A lone aspartate, the only acidic residue in the site, sat on a helix of the target, a winged helix-turn-helix domain-containing protein. The rest of the site mixed glutamines and other polar residues with hydrophobic side chains.

Target sequence: MSTLKTKKTLSQCDQILQHLQSGKTINPRQAWNLFGCYRLGARIHDLRKQNFPIVTKIIYKNGGNFAEYSLRIG

Starting binder, a 123-residue nanobody: QLQLVESGGGLVQAGGSLRLSCTASGFTFLWGWFRQGPGKEREFVASIAGIGGNTNYADSVKGRFTISRDNAKNTLYLQMNSLKSEDTAVYYCAAGWQYIPSYYYLESYYDYWGKGTRVTVSS

A model of the two together, with the target as the first chain:
């Protein structure tokens, strides 16, 4: 019988961190759609307090703007 | 596909020091050392995130062992000081694709494992 990898329920911070570690970026719409997170800025603040090097890029589209976050590798 | 090769194991007197190295074929977000002593289950020793400064230690090694990494060389280190007979074990380098602060000690988060290097601490 093979041993299955154990995976526990992840917090919104952990889910966002996993997403960023896969090489993807995240914006508020994605955070809501993927993880049910409507306060992405707060989660990013929490992750920065844990010393994760998260970069903010402001995206300008359709007369508005929003933040896009990524991990800086390097 | 990620390959891990440990080195630095050997015989050392109690109270002595030893430095283990682990060379990886690439970058990951989670690095760790585990060990398995005679007749014991494998246990967590230390972990370090692939970016940032997060390090974690088992209580039994805090203050005596230091984990570090050199990302340019894809190399993980374990500096072991004040060695005791109970530190005798096969030491495994391990790596995972995801660093999660609450789960760094769980073997299930480490997808890649070295073959191990033996450390024997004599009295």

Every structure and outcome here came from structure prediction, and no binding was measured. Residues were numbered sequentially along each chain, not by an antibody scheme. Each round made substitutions in the best binder so far, the incumbent, and was judged against it.

## Round 1

Phe29→Tyr/Tyr99→Gly added a hydroxyl in the binder's first binding loop, CDR1, and removed a ring from its third, CDR3. The starting design had no reliable placement on the target, so neither old residue had assignable contacts. Predicted binding was weaker, and the start remained the incumbent. The variant could not be placed reliably either, leaving the loss unexplained.

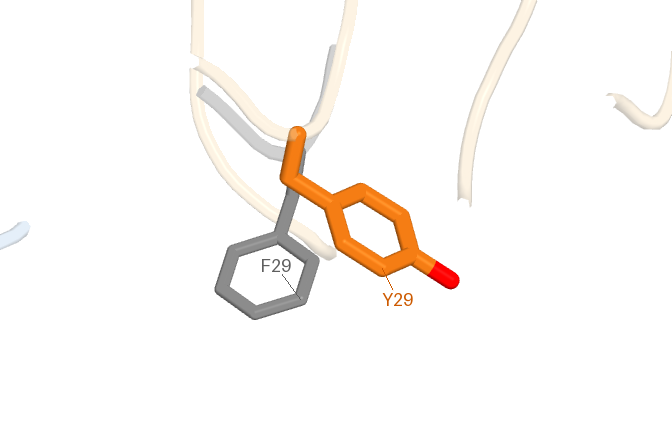
Phe29→Tyr with the old binder laid onto the new pose, the old side chain gray and the new orange; target residues, blue in close-ups, were too distant to draw. Each close-up shows one of several predicted models, with close polar atoms joined by dashes; the text counts only contacts that most of the models share.

## Round 2

Gln98→Phe/Pro101→Leu replaced two CDR3 residues whose contacts were likewise unknown. Predicted binding became far stronger, and both substitutions were carried forward.

The binder now had a defined pose. Phe98 lay against target Gln18 and Gln21, while Leu101 packed against target Asp14, Gln50 and Phe52 and hydrogen-bonded to Asp14 through its backbone. Proline has no amide hydrogen, so replacing it plausibly supplied a donor for the carboxylate. The new ring may also have helped by covering the helix, and the two effects could not be separated.

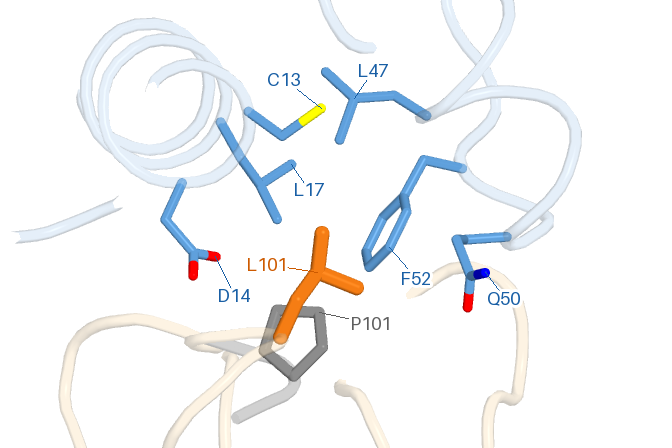
Pro101→Leu among target Cys13, Asp14, Leu17, Leu47, Gln50 and Phe52.

## Round 3

Gly52→Thr/Tyr99→Leu altered a CDR2 glycine that grazed target Asn51 and Pro53, and a tyrosine that rested on target Phe52 and made a backbone hydrogen bond to target Gln21. The pair was dropped, with far weaker predicted binding. No dependable pose remained. Threonine may have crowded the target loop, or leucine may have been a poor replacement for the flat ring.

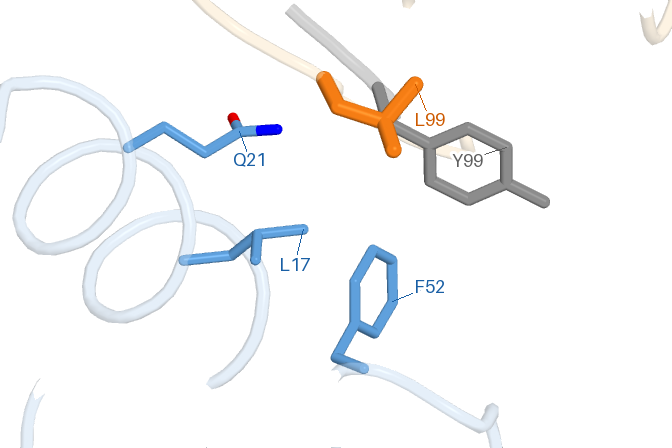
Tyr99→Leu with target Leu17, Gln21 and Phe52.

## Round 4

Before Asn54→Ser/Phe98→Gln, the asparagine hydrogen-bonded to both the backbone and side chain of target Gln50, and the phenylalanine covered target Gln18 and Gln21. Predicted binding was much weaker, so the incumbent stood. The variant had no trustworthy pose. This suggested that Phe98 mattered, although serine's shorter reach toward Gln50 could also have been responsible.

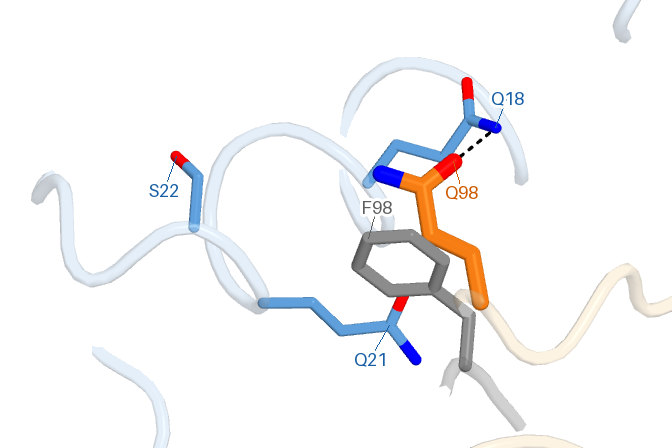
Phe98→Gln beside target Gln18, Gln21 and Ser22.

## Round 5

Leu106→Lys/Glu107→Ala replaced a leucine lying against target Lys8 and a glutamate with no lasting target contact. Predicted binding was essentially unchanged, and neither substitution was kept. The new residues made no steady contact, while binder Ile51 picked up target Ile73. The leucine's contact with Lys8 therefore seemed dispensable.

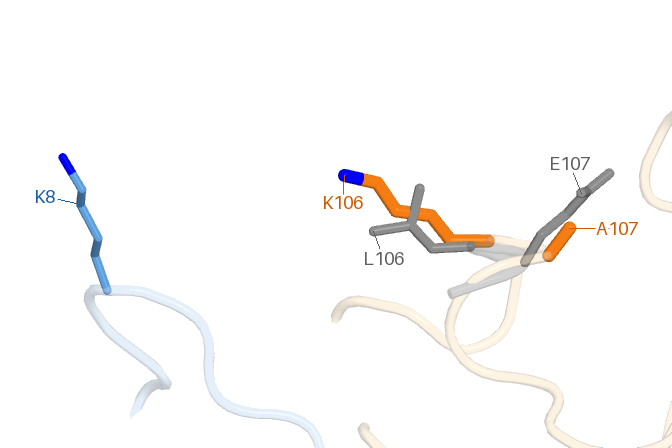
Leu106→Lys/Glu107→Ala with target Lys8.

## Round 6

In Trp31→Met/Ile100→Ser, the outgoing tryptophan had no consistent partner on the target, and the isoleucine leaned on target Leu10. Stronger predicted binding made this variant the incumbent.

Ser100 hydrogen-bonded to target Asp14, binder Ser102 lost its side-chain bond to that residue, and binder Ile51 reached target Ile73. Met31 made no steady contact. A small hydroxyl donor probably suited the carboxylate's surroundings better than a hydrocarbon, though an indirect effect of Met31 remained possible.

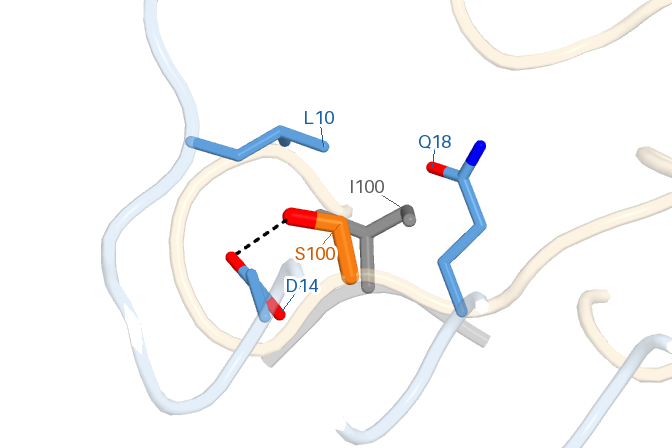
Ile100→Ser near target Leu10, Asp14 and Gln18.

## Round 7

Ile51→Phe/Tyr103→Met involved separate patches. The isoleucine touched target Pro53 and Ile73, while the tyrosine lay on target Lys8 and Leu10 and hydrogen-bonded to the Thr9 backbone. Binding was predicted to be far weaker, and the pair was discarded.

Phe51 kept the same partners, but Met103 held only Leu10. Elsewhere, binder Leu101 lost target Gln50 and binder Leu106 lost Lys8, although Phe98 gained target Ser22 and Ser102 regained its Asp14 bond. Losing the tyrosine's ring and hydroxyl seemed the likelier cause, but extra bulk at position 51 could have contributed.

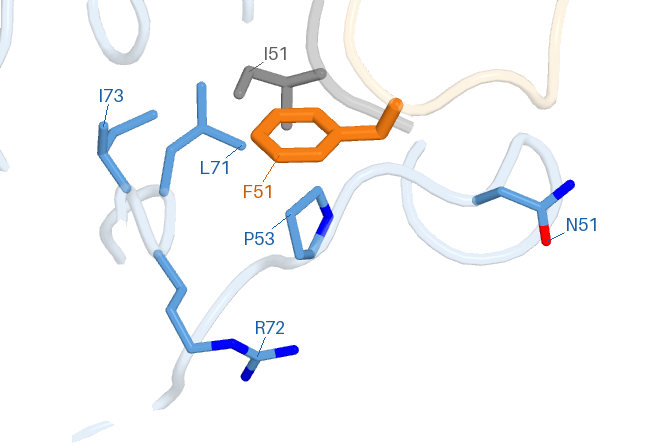
Ile51→Phe with target Asn51, Pro53, Leu71, Arg72 and Ile73.

## Round 8

Tyr103→Ser/Tyr109→Ser shortened the tyrosine spanning target Lys8 to Leu10 and another that only brushed Leu10. The incumbent stayed, as predicted binding was far weaker. Ser103 scarcely reached Lys8, Ser109 had no regular contact, and the binder's Ile51 and Leu106 lost target Ile73 and Lys8, respectively. Ser102 recovered its side-chain bond here too. A hydroxyl at position 103 apparently needed the ring's length and packing surface to be useful.

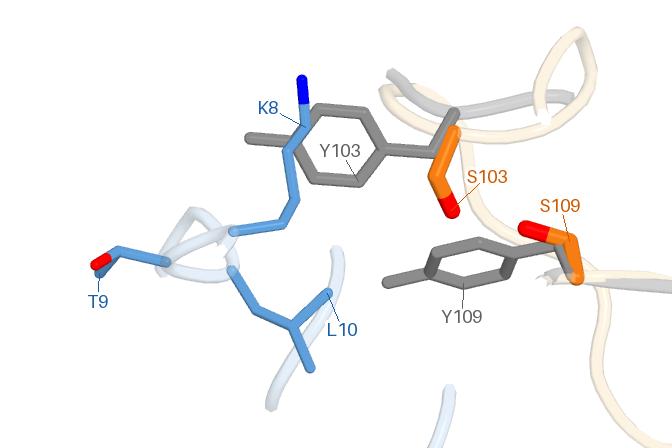
Tyr103→Ser/Tyr109→Ser with target Lys8, Thr9 and Leu10.

## Round 9

Phe29→Ile/Glu107→Leu exchanged a ring touching target Gln21, Leu71 and Ile73, and a glutamate without a steady partner. The result was much weaker predicted binding, and neither change was retained. Ile29 reached only Gln21, and Leu107 did not engage the target. The smaller isoleucine probably failed to bridge from the helix to the hydrophobic patch at Leu71 and Ile73.

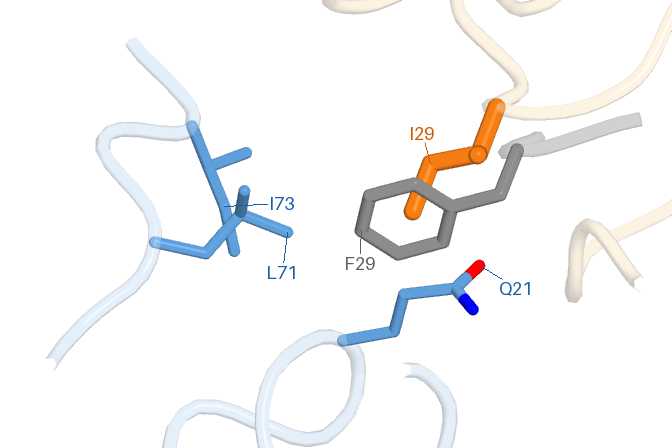
Phe29→Ile with target Gln21, Leu71 and Ile73.

## Round 10

Trp97→Lys/Tyr109→Gly removed two aromatic side chains that skimmed target Gln21 and Leu10, respectively. Predicted binding was stronger, and both substitutions entered the incumbent.

Neither new residue touched the target consistently. Binder Ser102 regained its side-chain bond to target Asp14, and binder Leu106 left target Lys8. Both shifts had also occurred in losing variants, so the contacts did not explain the gain. Shedding bulk may have let CDR3 settle more favorably.

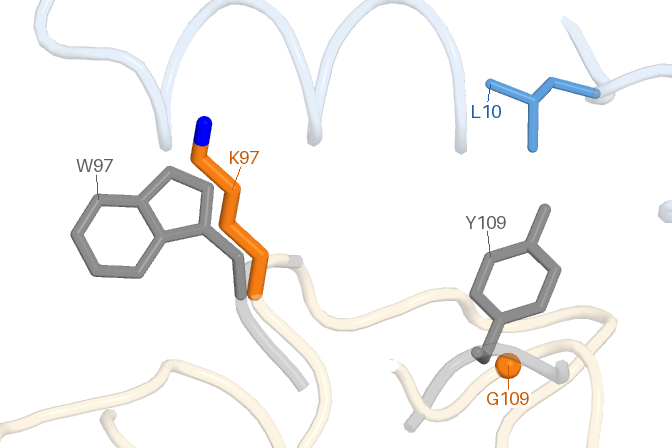
Trp97→Lys/Tyr109→Gly with target Leu10.

## Round 11

Ile51→Trp/Ser108→Phe enlarged an isoleucine nestled against target Pro53, Leu71 and Ile73, and a serine with no persistent contact. This gave weaker predicted binding and was set aside.

Trp51 gained target Gln21 and Phe52 but lost Ile73, Phe108 grazed target Lys5, and binder Asn54 met Phe52. Meanwhile, binder Leu101 lost target Gln50, and binder Tyr103 lost target Lys8 and the Thr9 bond. The added bulk may have shifted the binder, making new contacts at the expense of better ones.

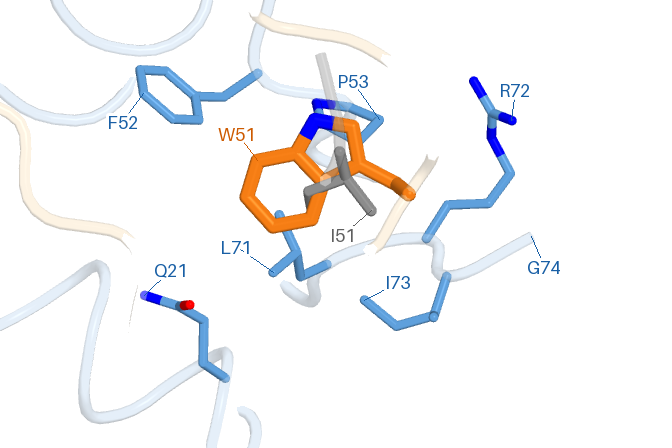
Ile51→Trp amid target residues including Gln21, Phe52, Pro53, Leu71 and Ile73.

## Round 12

Tyr99→Asn/Ser102→Phe replaced the tyrosine engaging target Gln21 and Phe52, and the serine bonded to target Asp14 through both backbone and side chain. Predicted binding came out far weaker, leaving the incumbent in place. The binder could no longer be positioned with confidence. Asparagine offered little surface for Phe52 and phenylalanine had no hydroxyl for Asp14, so either could have been responsible.

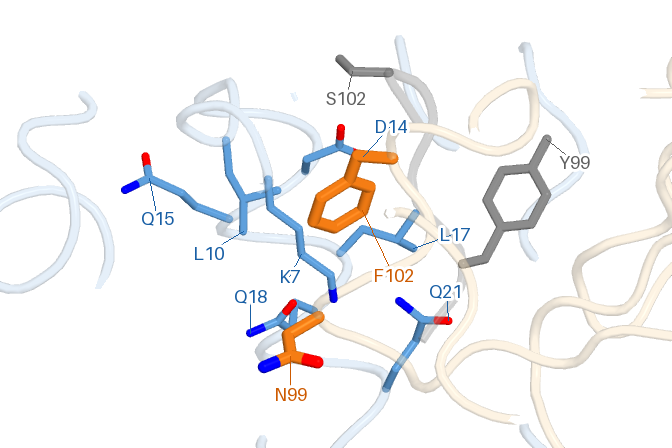
Tyr99→Asn/Ser102→Phe laid onto the incumbent's pose, with target residues including Leu10, Asp14, Leu17 and Gln21.

## Round 13

Met31→Asp/Gly52→Ser changed a methionine lacking steady target contact and the glycine lightly touching target Asn51 and Pro53. With far weaker predicted binding, the variant was rejected. Ser52 pressed against target Asn51 and Phe52, while Asp31 found no partner. Together with round 3, this hinted that binder position 52 needed glycine's small size or backbone freedom, though the new charge at 31 might have disturbed the nanobody itself.

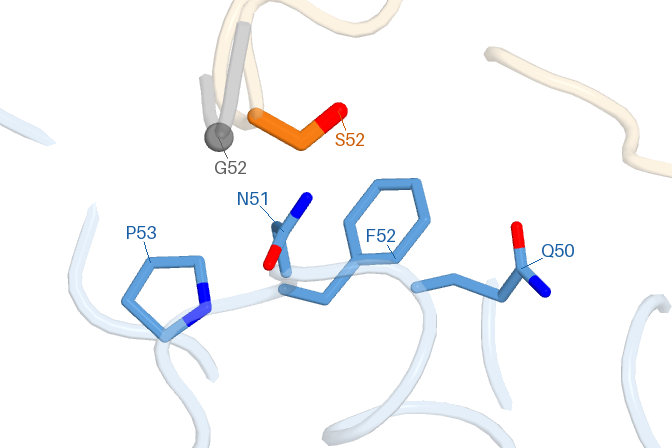
Gly52→Ser beside target Gln50, Asn51, Phe52 and Pro53.

## Round 14

Asn54→His/Ser102→Tyr put rings in place of the residues hydrogen-bonded to target Gln50 and Asp14, respectively. Predicted binding weakened sharply, and the incumbent held. His54 packed against Gln50 and bonded to its side chain, but no longer to its backbone. Tyr102 lay on target Ser11, with no bond to Asp14. Both sites seemed to depend on a geometry that compact polar residues met more easily.

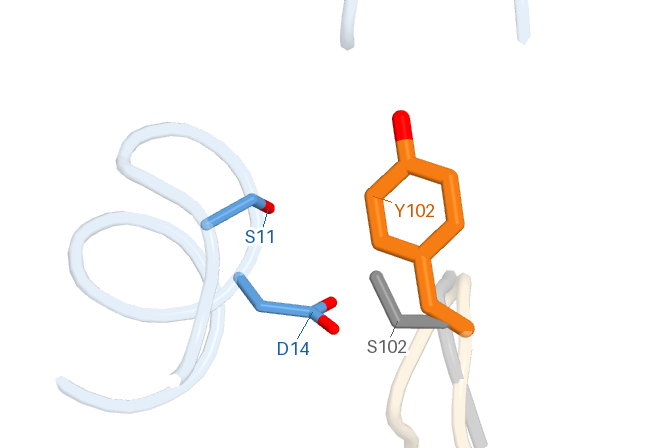
Ser102→Tyr with target Ser11 and Asp14.

## Round 15

Ser102→Asn/Tyr103→Trp enlarged the serine bonded to target Asp14 and the tyrosine along target Lys8, Thr9 and Leu10. Predicted binding was weaker, and the pair was not kept. Asn102 preserved only its backbone bond to Asp14, and Trp103 touched only Lys8. Staying polar and aromatic may have limited the damage, but neither residue reproduced the original hydroxyl's bond.

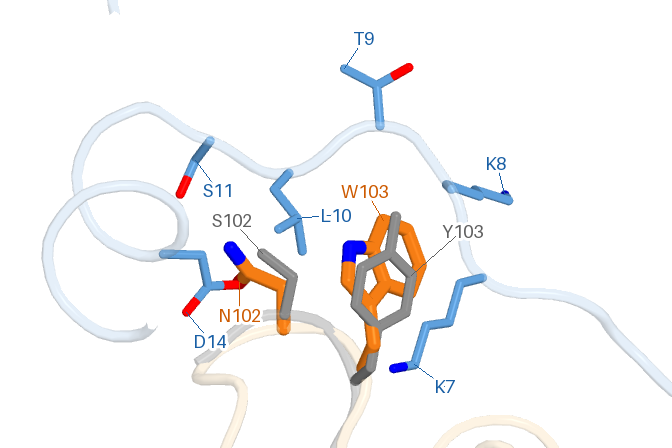
Ser102→Asn/Tyr103→Trp with target Lys7 through Ser11 and Asp14.

## Round 16

Tyr99→Arg/Ser108→Arg placed positive charges at the tyrosine contacting target Gln21 and Phe52 and at a serine with no regular partner. Far weaker predicted binding left the incumbent unchanged. No credible pose emerged. Every replacement of Tyr99 had accompanied a loss, suggesting that its ring mattered, although none was tested alone.

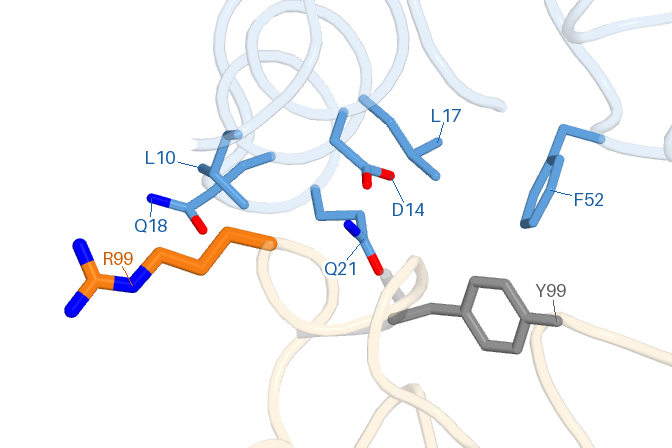
Tyr99→Arg laid onto the incumbent's pose, with target Leu10, Asp14, Leu17, Gln18, Gln21 and Phe52.

## What the predictions favored

The best design overall came from round 10 and carried Trp31→Met/Trp97→Lys/Gln98→Phe/Ile100→Ser/Pro101→Leu/Tyr109→Gly. Its predicted binding was far stronger than the start's, and its interface was modelled with confidence.

Final sequence: QLQLVESGGGLVQAGGSLRLSCTASGFTFLMGWFRQGPGKEREFVASIAGIGGNTNYADSVKGRFTISRDNAKNTLYLQMNSLKSEDTAVYYCAAGKFYSLSYYYLESGYDYWGKGTRVTVSS

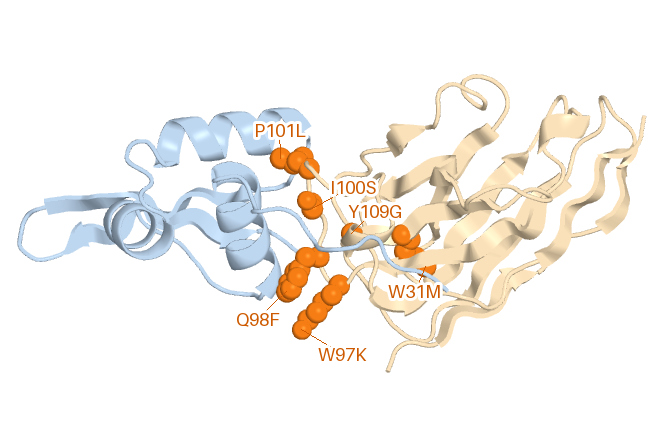
The whole final complex, with the target pale blue, the binder pale orange and side chains that differ from the start as orange spheres.

The predictions favored a CDR3 that surrounded target Asp14 with hydrogen-bond donors: small serine hydroxyls at binder positions 100 and 102, and backbone amides at 101 and 102, with Leu101 also packing against target Gln50. Aromatic residues flanked them. Phe98 covered target Gln18, Gln21 and Ser22, Tyr99 engaged target Gln21 and Phe52, and Tyr103 lay on target Lys8 and Leu10 while bonding to the Thr9 backbone.

Outside CDR3, the preferred binder had a ring at 29 for target Gln21 and Ile73, a medium-sized hydrophobic residue at 51 for target Pro53, Leu71 and Ile73, glycine at 52, and asparagine at 54 for target Gln50. Large aromatics were unnecessary at binder positions 31, 97 and 109.

Because substitutions came in pairs, each positional preference remained an inference. Taken together, the predictions argued against proline at 101, extra bulk at 51, 52 or 102, replacing Asn54 or Tyr103, and removing the rings at 29, 98 or 99.